# Reading a Helical Binder Against a PRD Domain

The target is a PRD domain-containing protein from Bacillota; PRD domains are best known as regulatory modules in bacterial control of sugar use. The binder is a 72-residue minibinder.

Target sequence: MTHWAYNYQKRRSCYRLSLNYALGEKSDSKDGMKYAKMIGSIVNLVRYTLNMKMDQENIHYSRFITHVKFFVERFYADKLLSDQEKMLFEQIAHLYPQAMDVAFKIKDYIKQVHSIVIPNDELTYLAVHIHRLISYQQLK

Starting binder sequence: SKKEEMFDALLDIFFKFLEDPDGDPDEFEEALEEVLEELLEDEDDEELKEELRKMKRSLITIFRNYMARRRQ

This is the structural model for those sequences.
């Protein structure tokens, strides 16, 4: 099934991210599978590391997956954020140390599986969204 | 905390423009400047104000470098 019919509202939902409408012929189908696999691996790593229970109706969980999707799109497009801004990375690492630790586990996973070292600005991106996810779970 | 809320305000603008395929660097900078001025207006903590200004400059640099790469 193709989730092509994503309107922008639905692009922020996990229901739609793993099967992006951008799938065309056979090559788009193959590209959709690699995207879904990587998104799923990252989300599962975060979930297991934080001992988090999945709640498909939780909008904040869906928003997190949407941001992971955007990261994965940059990853496969070879357009990762630049590794030139250590100050922002340091500010966020100091502010959200737990979330940054999880972001480093994602970095290690990607290095191990893809032989690519993601830059600090991408760690910052991931850490902020992981922290938002952590903060929302703690309000329950 | 107040610091986290102020950082979040700038970061939300950054994520909005970053994830918009039509995101424009000049509009991004303008939006950041407007929100930053609002945040600084009633703030007396000079160290916090400088941290916010540094964050704004970092976000602008990151976004412009990304836009330059996206235009391939």
């Amino acid at each position: 099934m193709t989730h092509w019919a994503y309107n922008y509202q639905k692009r922020r939902s996990c229901y739609r991210l793993s099967l992006n409408y951008a799938l065309g012929e056979k090559s788009d189908s193959k590209d959709g599978m690699k995207y879904a696999k990587m998104i799923g691996s990252i989300v599962n790593l975060v979930r297991y590391t934080l001992n988090m229970k999945m709640d498909q109706e939780n909008i904040h969980y869906s928003r997190f997956i949407t941001h992971v999707k955007f990261f994965v799109e940059r990853f496969y497009a070879d357009k990762l954020l630049s590794d030139q801004e250590k100050m922002l990375f340091e500010q966020i690492a100091h502010l959200y140390p737990q979330a940054m630790d999880v972001a480093f586990k994602i970095k290690d996973y990607i290095k191990q599986v893809h032989s690519i070292v993601i830059p600090n600005d991408e760690l910052t991106y991931l850490a902020v969204h992981i922290h938002r996810l952590i903060s929302y779970q703690q309000l329950k | 905390s107040k610091k986290e809320e102020m950082f979040d305000a700038l970061l939300d603008i950054f994520f909005k423009f970053l994830e918009d395929p039509d995101g424009d660097p000049d509009e991004f900078e303008e939006a950041l400047e407007e929100v930053l001025e609002e945040l600084l207006e009633d703030e007396d903590d000079e160290e916090l104000k400088e941290e916010l200004r540094k964050m704004k400059r970092s976000l602008i640099t990151i976004f412009r470098n990304y836009m330059a790469r996206r235009r391939q």

Every structure and outcome below is computed, not measured, so real experiments could disagree.

The binder lays two helices, its first and third, across helices and a loop of the target. The site has a greasy stretch (the target's L88, I92, L95, Y96 and V128), a basic, histidine-rich region (R63, H67, H129, R132), and an acidic spot at E85. In the starting model, helix 1 of the binder sets F7, L11 and F15 against the greasy stretch and points D8 and D12 at the target's R132. Helix 3 adds M55, I62 and Y66.

## 1. E4K with E19D

What happens when two acids on binder helix 1 change together, E4 near its start to lysine and E19 near its end to the shorter aspartate?

Prediction: With E4K and E19D, the candidate is predicted to bind better, and it becomes the parent. K4 still rests on the target's L95 and Y96, as E4 did. E19 hydrogen-bonds to the target's H67 and Y125; D19 keeps H67 and gains salt bridges to R63 and R132. Acid facing two arginines is a likely source of the gain, but the pair is not separated here.

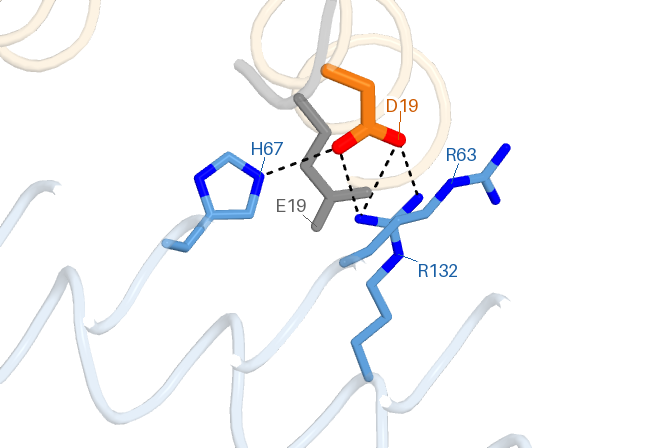
E19D beside the target's R63, H67 and R132, with the old side chain in gray, the new one in orange and the target's residues in blue. Each close-up shows one of several predicted models, with close polar atoms joined by dashes; only those that persist from model to model count as bonds in the text.

## 2. L11F with I62K

Can the parent take a larger ring at L11, mid-helix 1, together with a charged lysine at I62 on helix 3?

Prediction: Predicted affinity is far lower with L11F and I62K, so the parent stays. F11 still packs on the target's V128 but trades Y96 for I92. I62 sits against the target's L81, D121 and T124; K62 instead forms salt bridges with D83, E85 and D121. Those new charge pairs do not rescue the candidate, perhaps because a greasy contact is given up, though either replacement could be at fault.

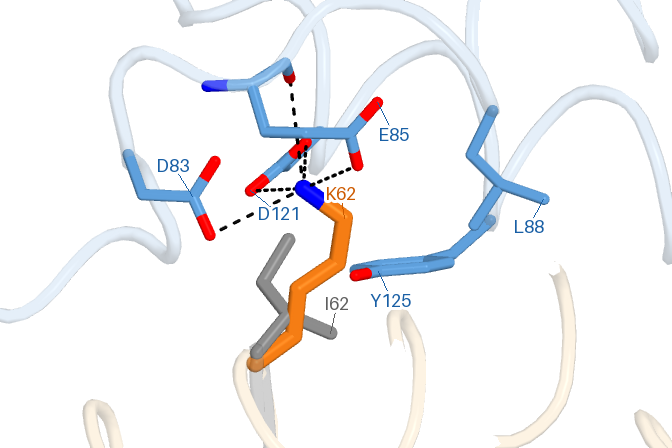
I62K beside the target's D83, E85, L88, D121 and Y125.

## 3. F15M with R70H

F15 lies in the second half of helix 1 and R70 near the end of helix 3. How does the parent fare with methionine and histidine there?

Prediction: This candidate, F15M plus R70H, is a far poorer predicted binder, and the parent is kept. F15 packs on the target's V128, H129 and R132; M15 loses H129. H70 still packs on the target's F70, as R70 does. The lost histidine contact may matter, but the two replacements cannot be told apart.

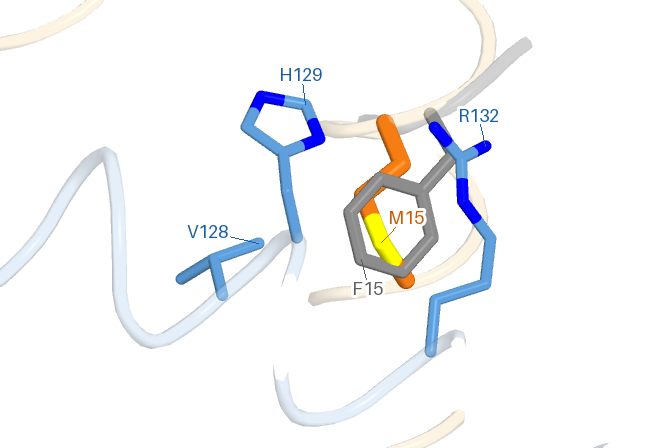
F15M beside the target's V128, H129 and R132.

## 4. Y66F

What does a single hydroxyl do? Y66, on helix 3, becomes phenylalanine, which keeps the ring.

Prediction: Computed binding goes down sharply with Y66F, and the parent is unchanged. Y66 packs on the target's F70, R74 and Y125 and hydrogen-bonds to Y125. F66 still touches Y125, now with L81, but has no hydrogen bond. Losing that polar link is a reasonable explanation, since the aromatic ring remains.

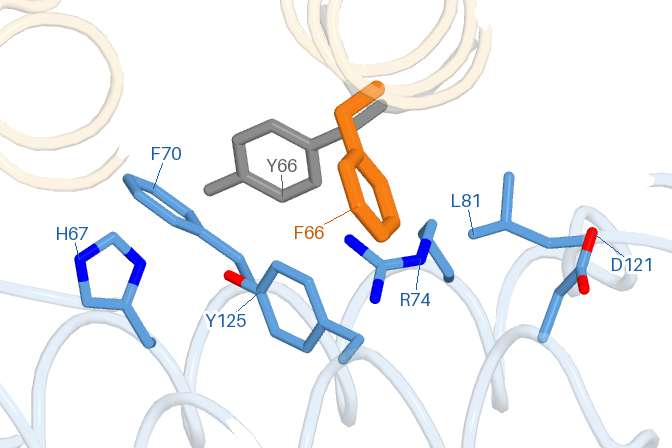
Y66F beside the target's H67, F70, R74, L81, D121 and Y125.

## 5. F15Y

Now the reverse: F15 on helix 1 gains a hydroxyl by becoming tyrosine. Is that welcome?

Prediction: F15Y is predicted to bind worse, so the parent carries on. Y15 keeps the target's V128 and R132 and adds a hydrogen bond to the backbone of V128, but the packing on H129 goes. The added polar group may suit this mostly greasy contact poorly, even with a partner for it.

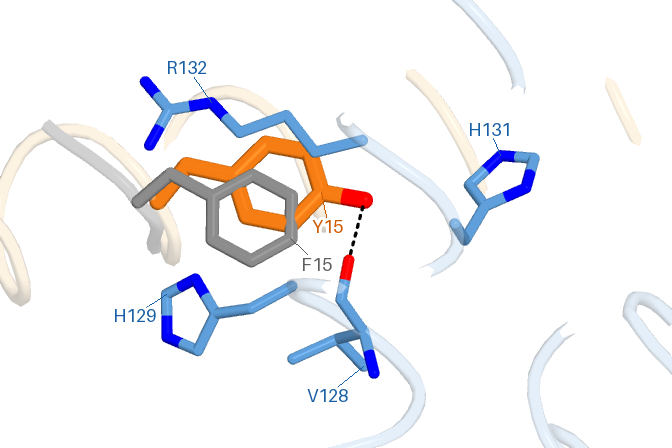
F15Y beside the target's V128, H129, H131 and R132.

## 6. K54E with Y66M

On helix 3, K54 switches charge to glutamate while Y66 becomes the flexible, ringless methionine. What follows?

Prediction: Predicted affinity falls for K54E with Y66M, and the parent holds. K54 only grazes the target's M87, and E54 has no lasting contact. M66 keeps R74 and Y125 and picks up L81, but loses F70 and the hydrogen bond to Y125. The missing hydroxyl again offers a plausible reason, although the charge switch at 54 may contribute.

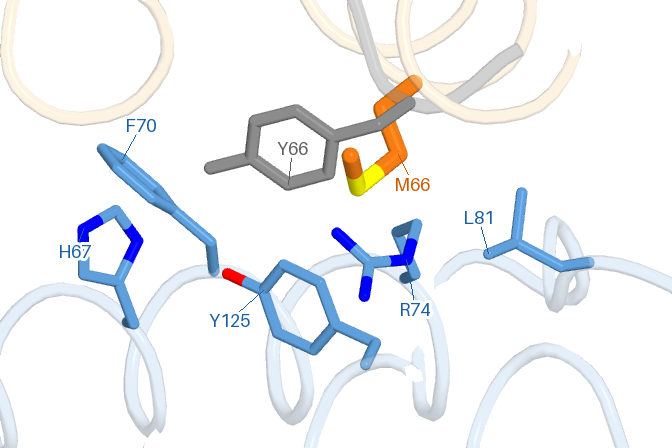
Y66M beside the target's H67, F70, R74, L81 and Y125.

## 7. D8N

D8 sits in the first half of helix 1. Asparagine has nearly the same shape but no charge. Is shape enough?

Prediction: The D8N candidate is predicted to bind far worse; the parent remains. D8 hydrogen-bonds to the target's Y96, whereas the model gives no reliable placement for N8, so its contacts cannot be read. Loss of the negative charge is the obvious chemical difference and a possible cause.

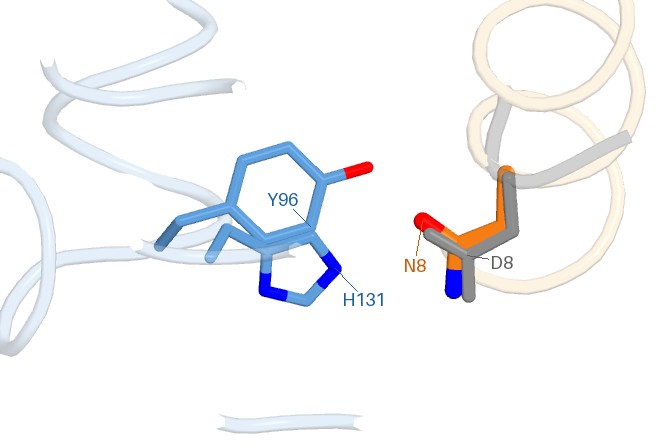
D8N beside the target's Y96 and H131.

## 8. F15D

What if F15 on helix 1 gives way to a small, charged aspartate?

Prediction: Computed binding drops a long way with F15D, leaving the parent in place. F15's packing on the target's V128 and H129 disappears; D15 hydrogen-bonds to H129 and still touches R132. The whole pose shifts, and F7 lets go of the target's L88 and I92. A charge probably cannot replace greasy packing against V128.

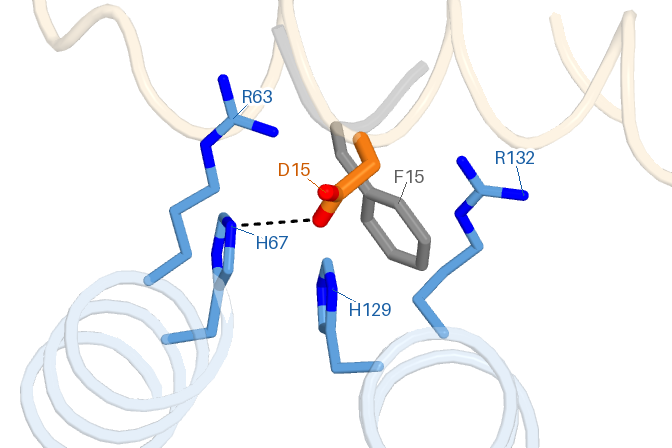
F15D beside the target's R63, H67, H129 and R132.

## 9. M55A

M55 is on the target-facing side of helix 3. How much does its long side chain contribute once it is cut back to alanine?

Prediction: M55A is a poorer predicted binder, so the parent is retained. M55 packs on the target's M87 and Q91, and A55 reaches nothing steadily. The likely reason is simple: alanine is too short to fill the space.

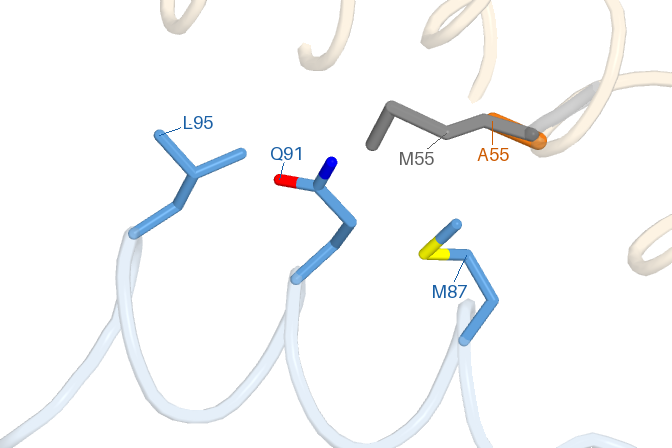
M55A beside the target's M87, Q91 and L95.

## 10. F15L with D19N

Two helix 1 positions change: F15 to leucine, still greasy, and D19 to asparagine, similar in shape but neutral. Does the parent tolerate both?

Prediction: With F15L and D19N, predicted affinity falls heavily, and the parent stands. L15 keeps the target's V128, H129 and R132. D19, however, gives up its salt bridges to R63 and R132 and its hydrogen bond to H67; N19 bonds instead to H129 and the backbone of R63. The lost charge looks the likelier problem, but the pair leaves this unproven.

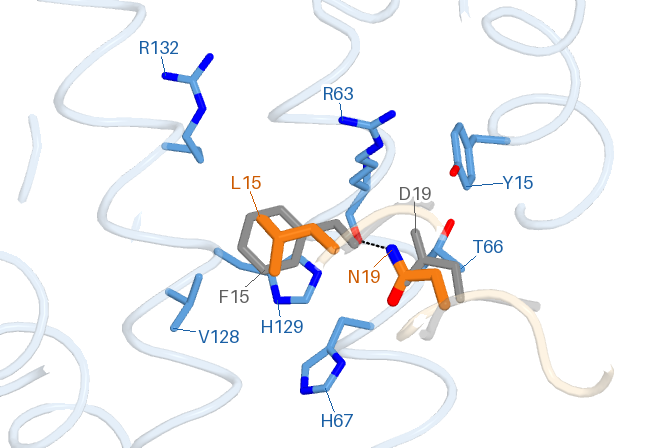
D19N and F15L beside the target's R63, T66, H67, V128, H129 and R132.

## 11. D8Y with Y66E

Here D8 on helix 1 becomes a bulky tyrosine, and Y66 on helix 3 becomes an acid. What is the result?

Prediction: D8Y with Y66E is predicted to bind far worse, and the parent is not replaced. Neither new side chain is placed reliably. What is at stake is clear from the parent: D8's hydrogen bond to the target's Y96, and Y66's packing on F70, R74 and Y125. The contacts cannot say which replacement costs more.

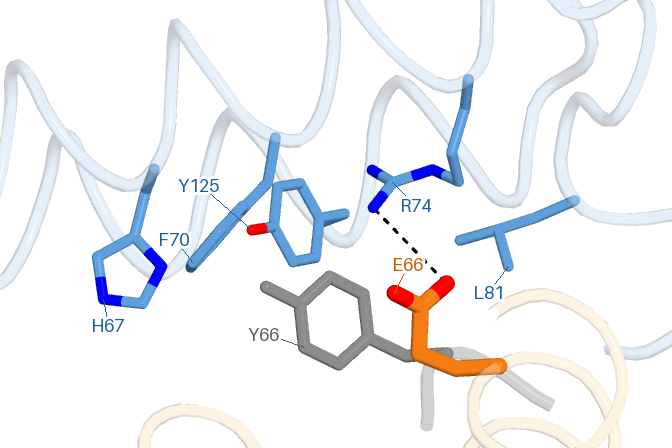
Y66E beside the target's H67, F70, R74, L81 and Y125.

## 12. F15D with I62S

Aspartate returns at F15 on helix 1, this time with I62 on helix 3 trimmed to a small, polar serine. How does the parent compare?

Prediction: F15D plus I62S makes a far poorer predicted binder, so the parent persists. D15 now forms a salt bridge with the target's R63 but lacks V128. I62's packing on L81, D121 and T124 shrinks to light touches by S62. Lost greasy contact fits the result; F15D does badly alone, so the share due to I62S is unknown.

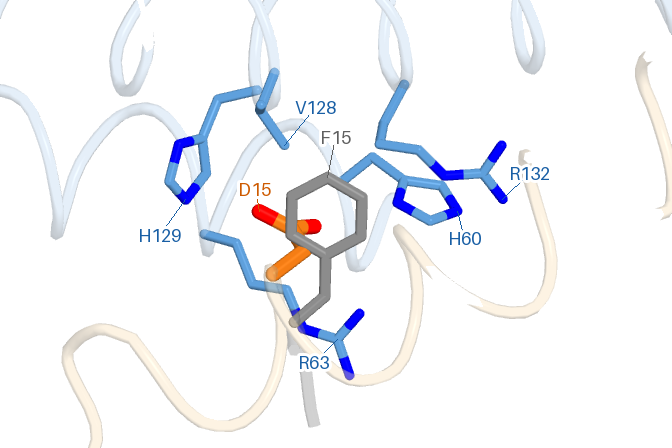
F15D beside the target's H60, R63, V128, H129 and R132.

## 13. N65D with Y66F

Neighbors on helix 3 change together: N65 gains a negative charge as aspartate, and Y66 loses its hydroxyl as phenylalanine. Any better?

Prediction: Computed binding is far lower with N65D and Y66F, and the parent survives. N65 lightly touches the target's L81 and Q84; D65 packs on L81. F66 keeps R74 and Y125 but loses F70 and the hydrogen bond to Y125. Y66F alone is already a large loss, so N65D earns no verdict.

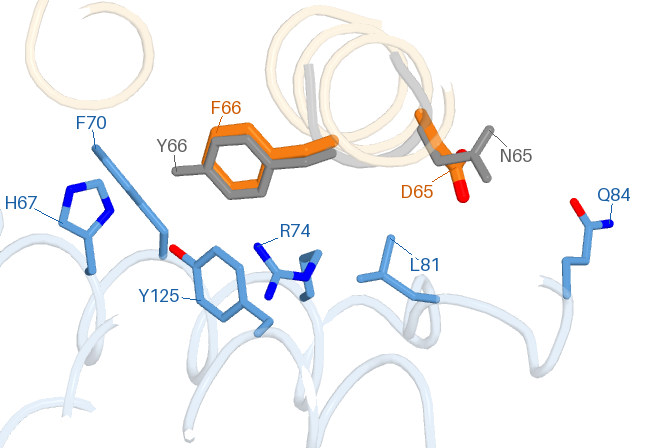
Y66F and N65D beside the target's H67, F70, R74, L81, Q84 and Y125.

## 14. L11W

Is there room at L11, in the middle of helix 1, for tryptophan, the largest side chain?

Prediction: Predicted affinity is far lower with L11W; the parent does not change. L11 packs on the target's Y96 and V128, while W11 has no trustworthy placement. Its bulk may simply be too much for the space leucine fills.

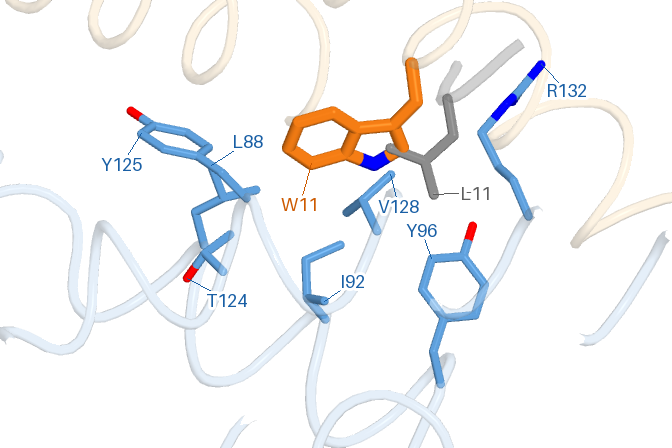
L11W beside the target's L88, I92, Y96, T124, Y125, V128 and R132.

## 15. L18T

L18, next to D19 on helix 1, is greasy. What if it becomes threonine, smaller and more polar?

Prediction: L18T is predicted to bind better and becomes the new parent. L18 only brushes the target's H67, Y125 and H129, and T18 brushes H67 and H129, so little greasy contact is at risk. Elsewhere, F14 now packs on the target's V128, and M55 and L59 on L88. A smaller, more polar residue may suit this lightly used spot, but the direct contacts do not fully explain the gain.

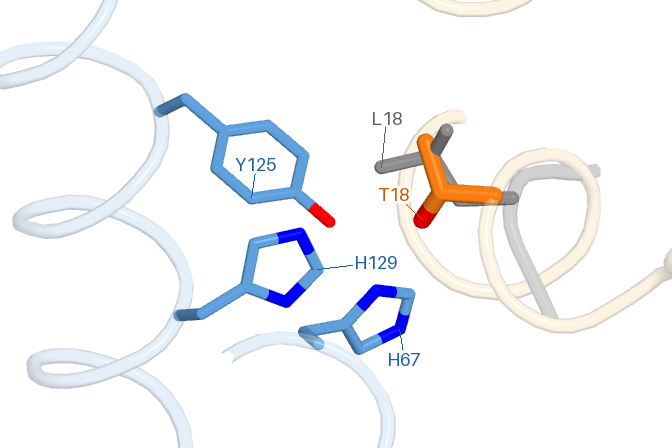
L18T beside the target's H67, Y125 and H129.

## 16. D19E

With T18 in place, D19 on helix 1 is lengthened back to glutamate. Does an acid of either length serve?

Prediction: D19E is a far poorer predicted binder, so the T18 parent stays. E19 keeps its salt bridge to the target's R63 but loses R132 and the hydrogen bond to H67. The charge is unchanged, so side-chain length is the likely issue. This also supports a helpful role for D19 in the first candidate.

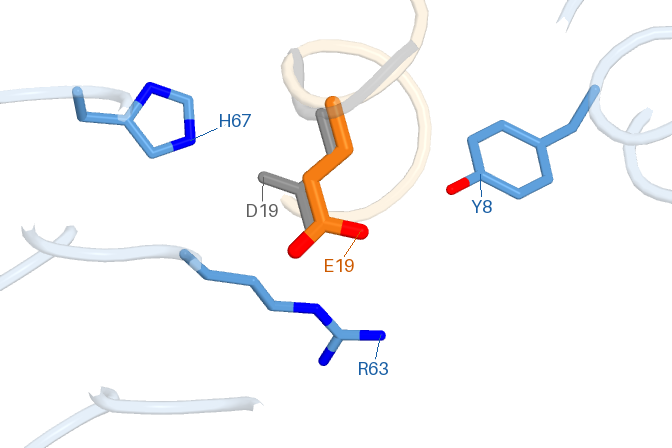
D19E beside the target's Y8, R63 and H67.

## 17. F14M

F14, beside F15 on helix 1, becomes methionine, greasy but without a ring. Is that equivalent?

Prediction: Computed binding goes down with F14M, and the parent is kept. Both side chains pack on the target's V128, so the listed contacts do not explain the loss. Loss of the aromatic ring is a possible reason.

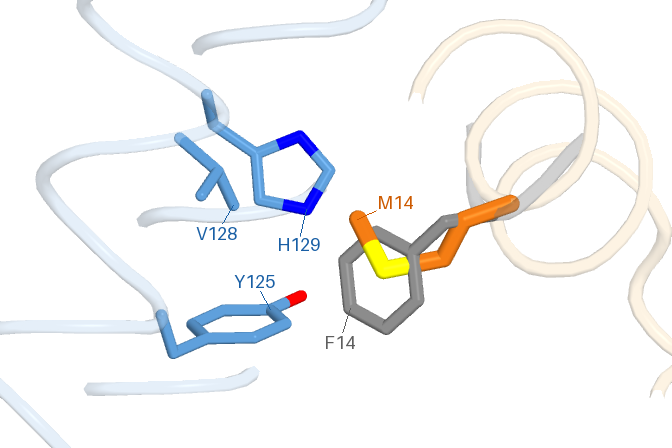
F14M beside the target's Y125, V128 and H129.

## 18. F7M with F15L

Two helix 1 phenylalanines become ringless greasy residues: F7 to methionine and F15 to leucine. Can the parent spare both rings?

Prediction: With F7M and F15L, predicted affinity is essentially unchanged, and the parent remains. M7 keeps the target's L95 and Y96 but drops L88 and I92, while L15 retains V128, H129 and R132. Greasy character seems to be enough for this pair, though a small gain and a small loss could be canceling.

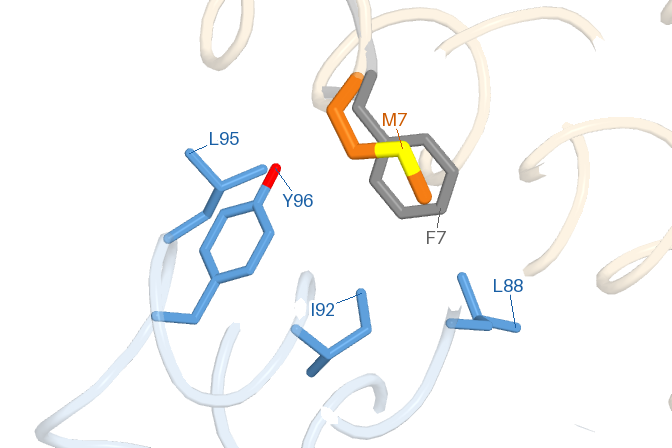
F7M beside the target's L88, I92, L95 and Y96.

## The best design

The best design is the parent from L18T, carrying E4K, E19D and L18T. It is predicted to bind far better than the starting binder.

Best binder sequence: SKKKEMFDALLDIFFKFTDDPDGDPDEFEEALEEVLEELLEDEDDEELKEELRKMKRSLITIFRNYMARRRQ

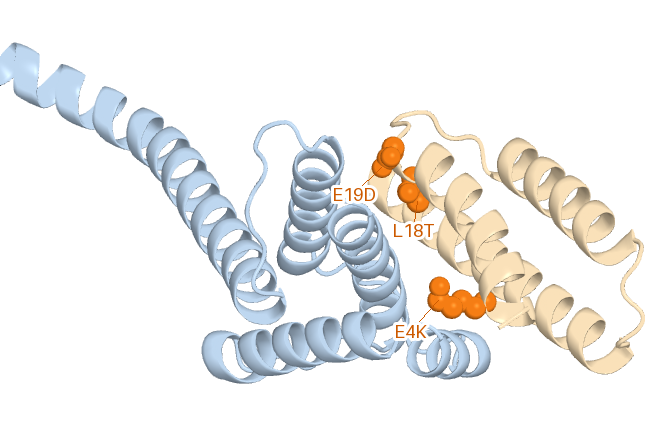
The whole complex, with the target in pale blue, the binder in pale orange, and the side chains that differ from the start as orange spheres.

## What this target wants from a binder

The predictions favor a greasy face on helix 1. Against the target's V128, position 11 favors leucine over tryptophan, and position 14 favors phenylalanine over methionine. Position 15 wants a greasy side chain: phenylalanine works, leucine is tolerated alongside F7M, tyrosine is poorer and aspartate much poorer. Position 7 appears to accept methionine in that same pair.

They also favor acids in exact places. Position 19 calls for aspartate, able to meet the target's R63, H67 and R132; glutamate falls well short, and asparagine does badly in a paired test. Position 8 favors aspartate over asparagine. Position 18, barely in contact, prefers threonine to leucine.

On helix 3, position 55 needs a long greasy side chain such as methionine, and position 66 needs tyrosine, ring and hydroxyl together, near the target's F70 and Y125. Isoleucine at 62 is the safer choice, but lysine and serine were tried there only alongside other changes. The effects of E4K, K54E, N65D and R70H also remain unseparated.

What to avoid, then, is charge in place of the greasy contact at 15, excess bulk at 11, a neutral stand-in for D8, and the assumption that a new salt bridge or hydrogen bond will pay for lost packing.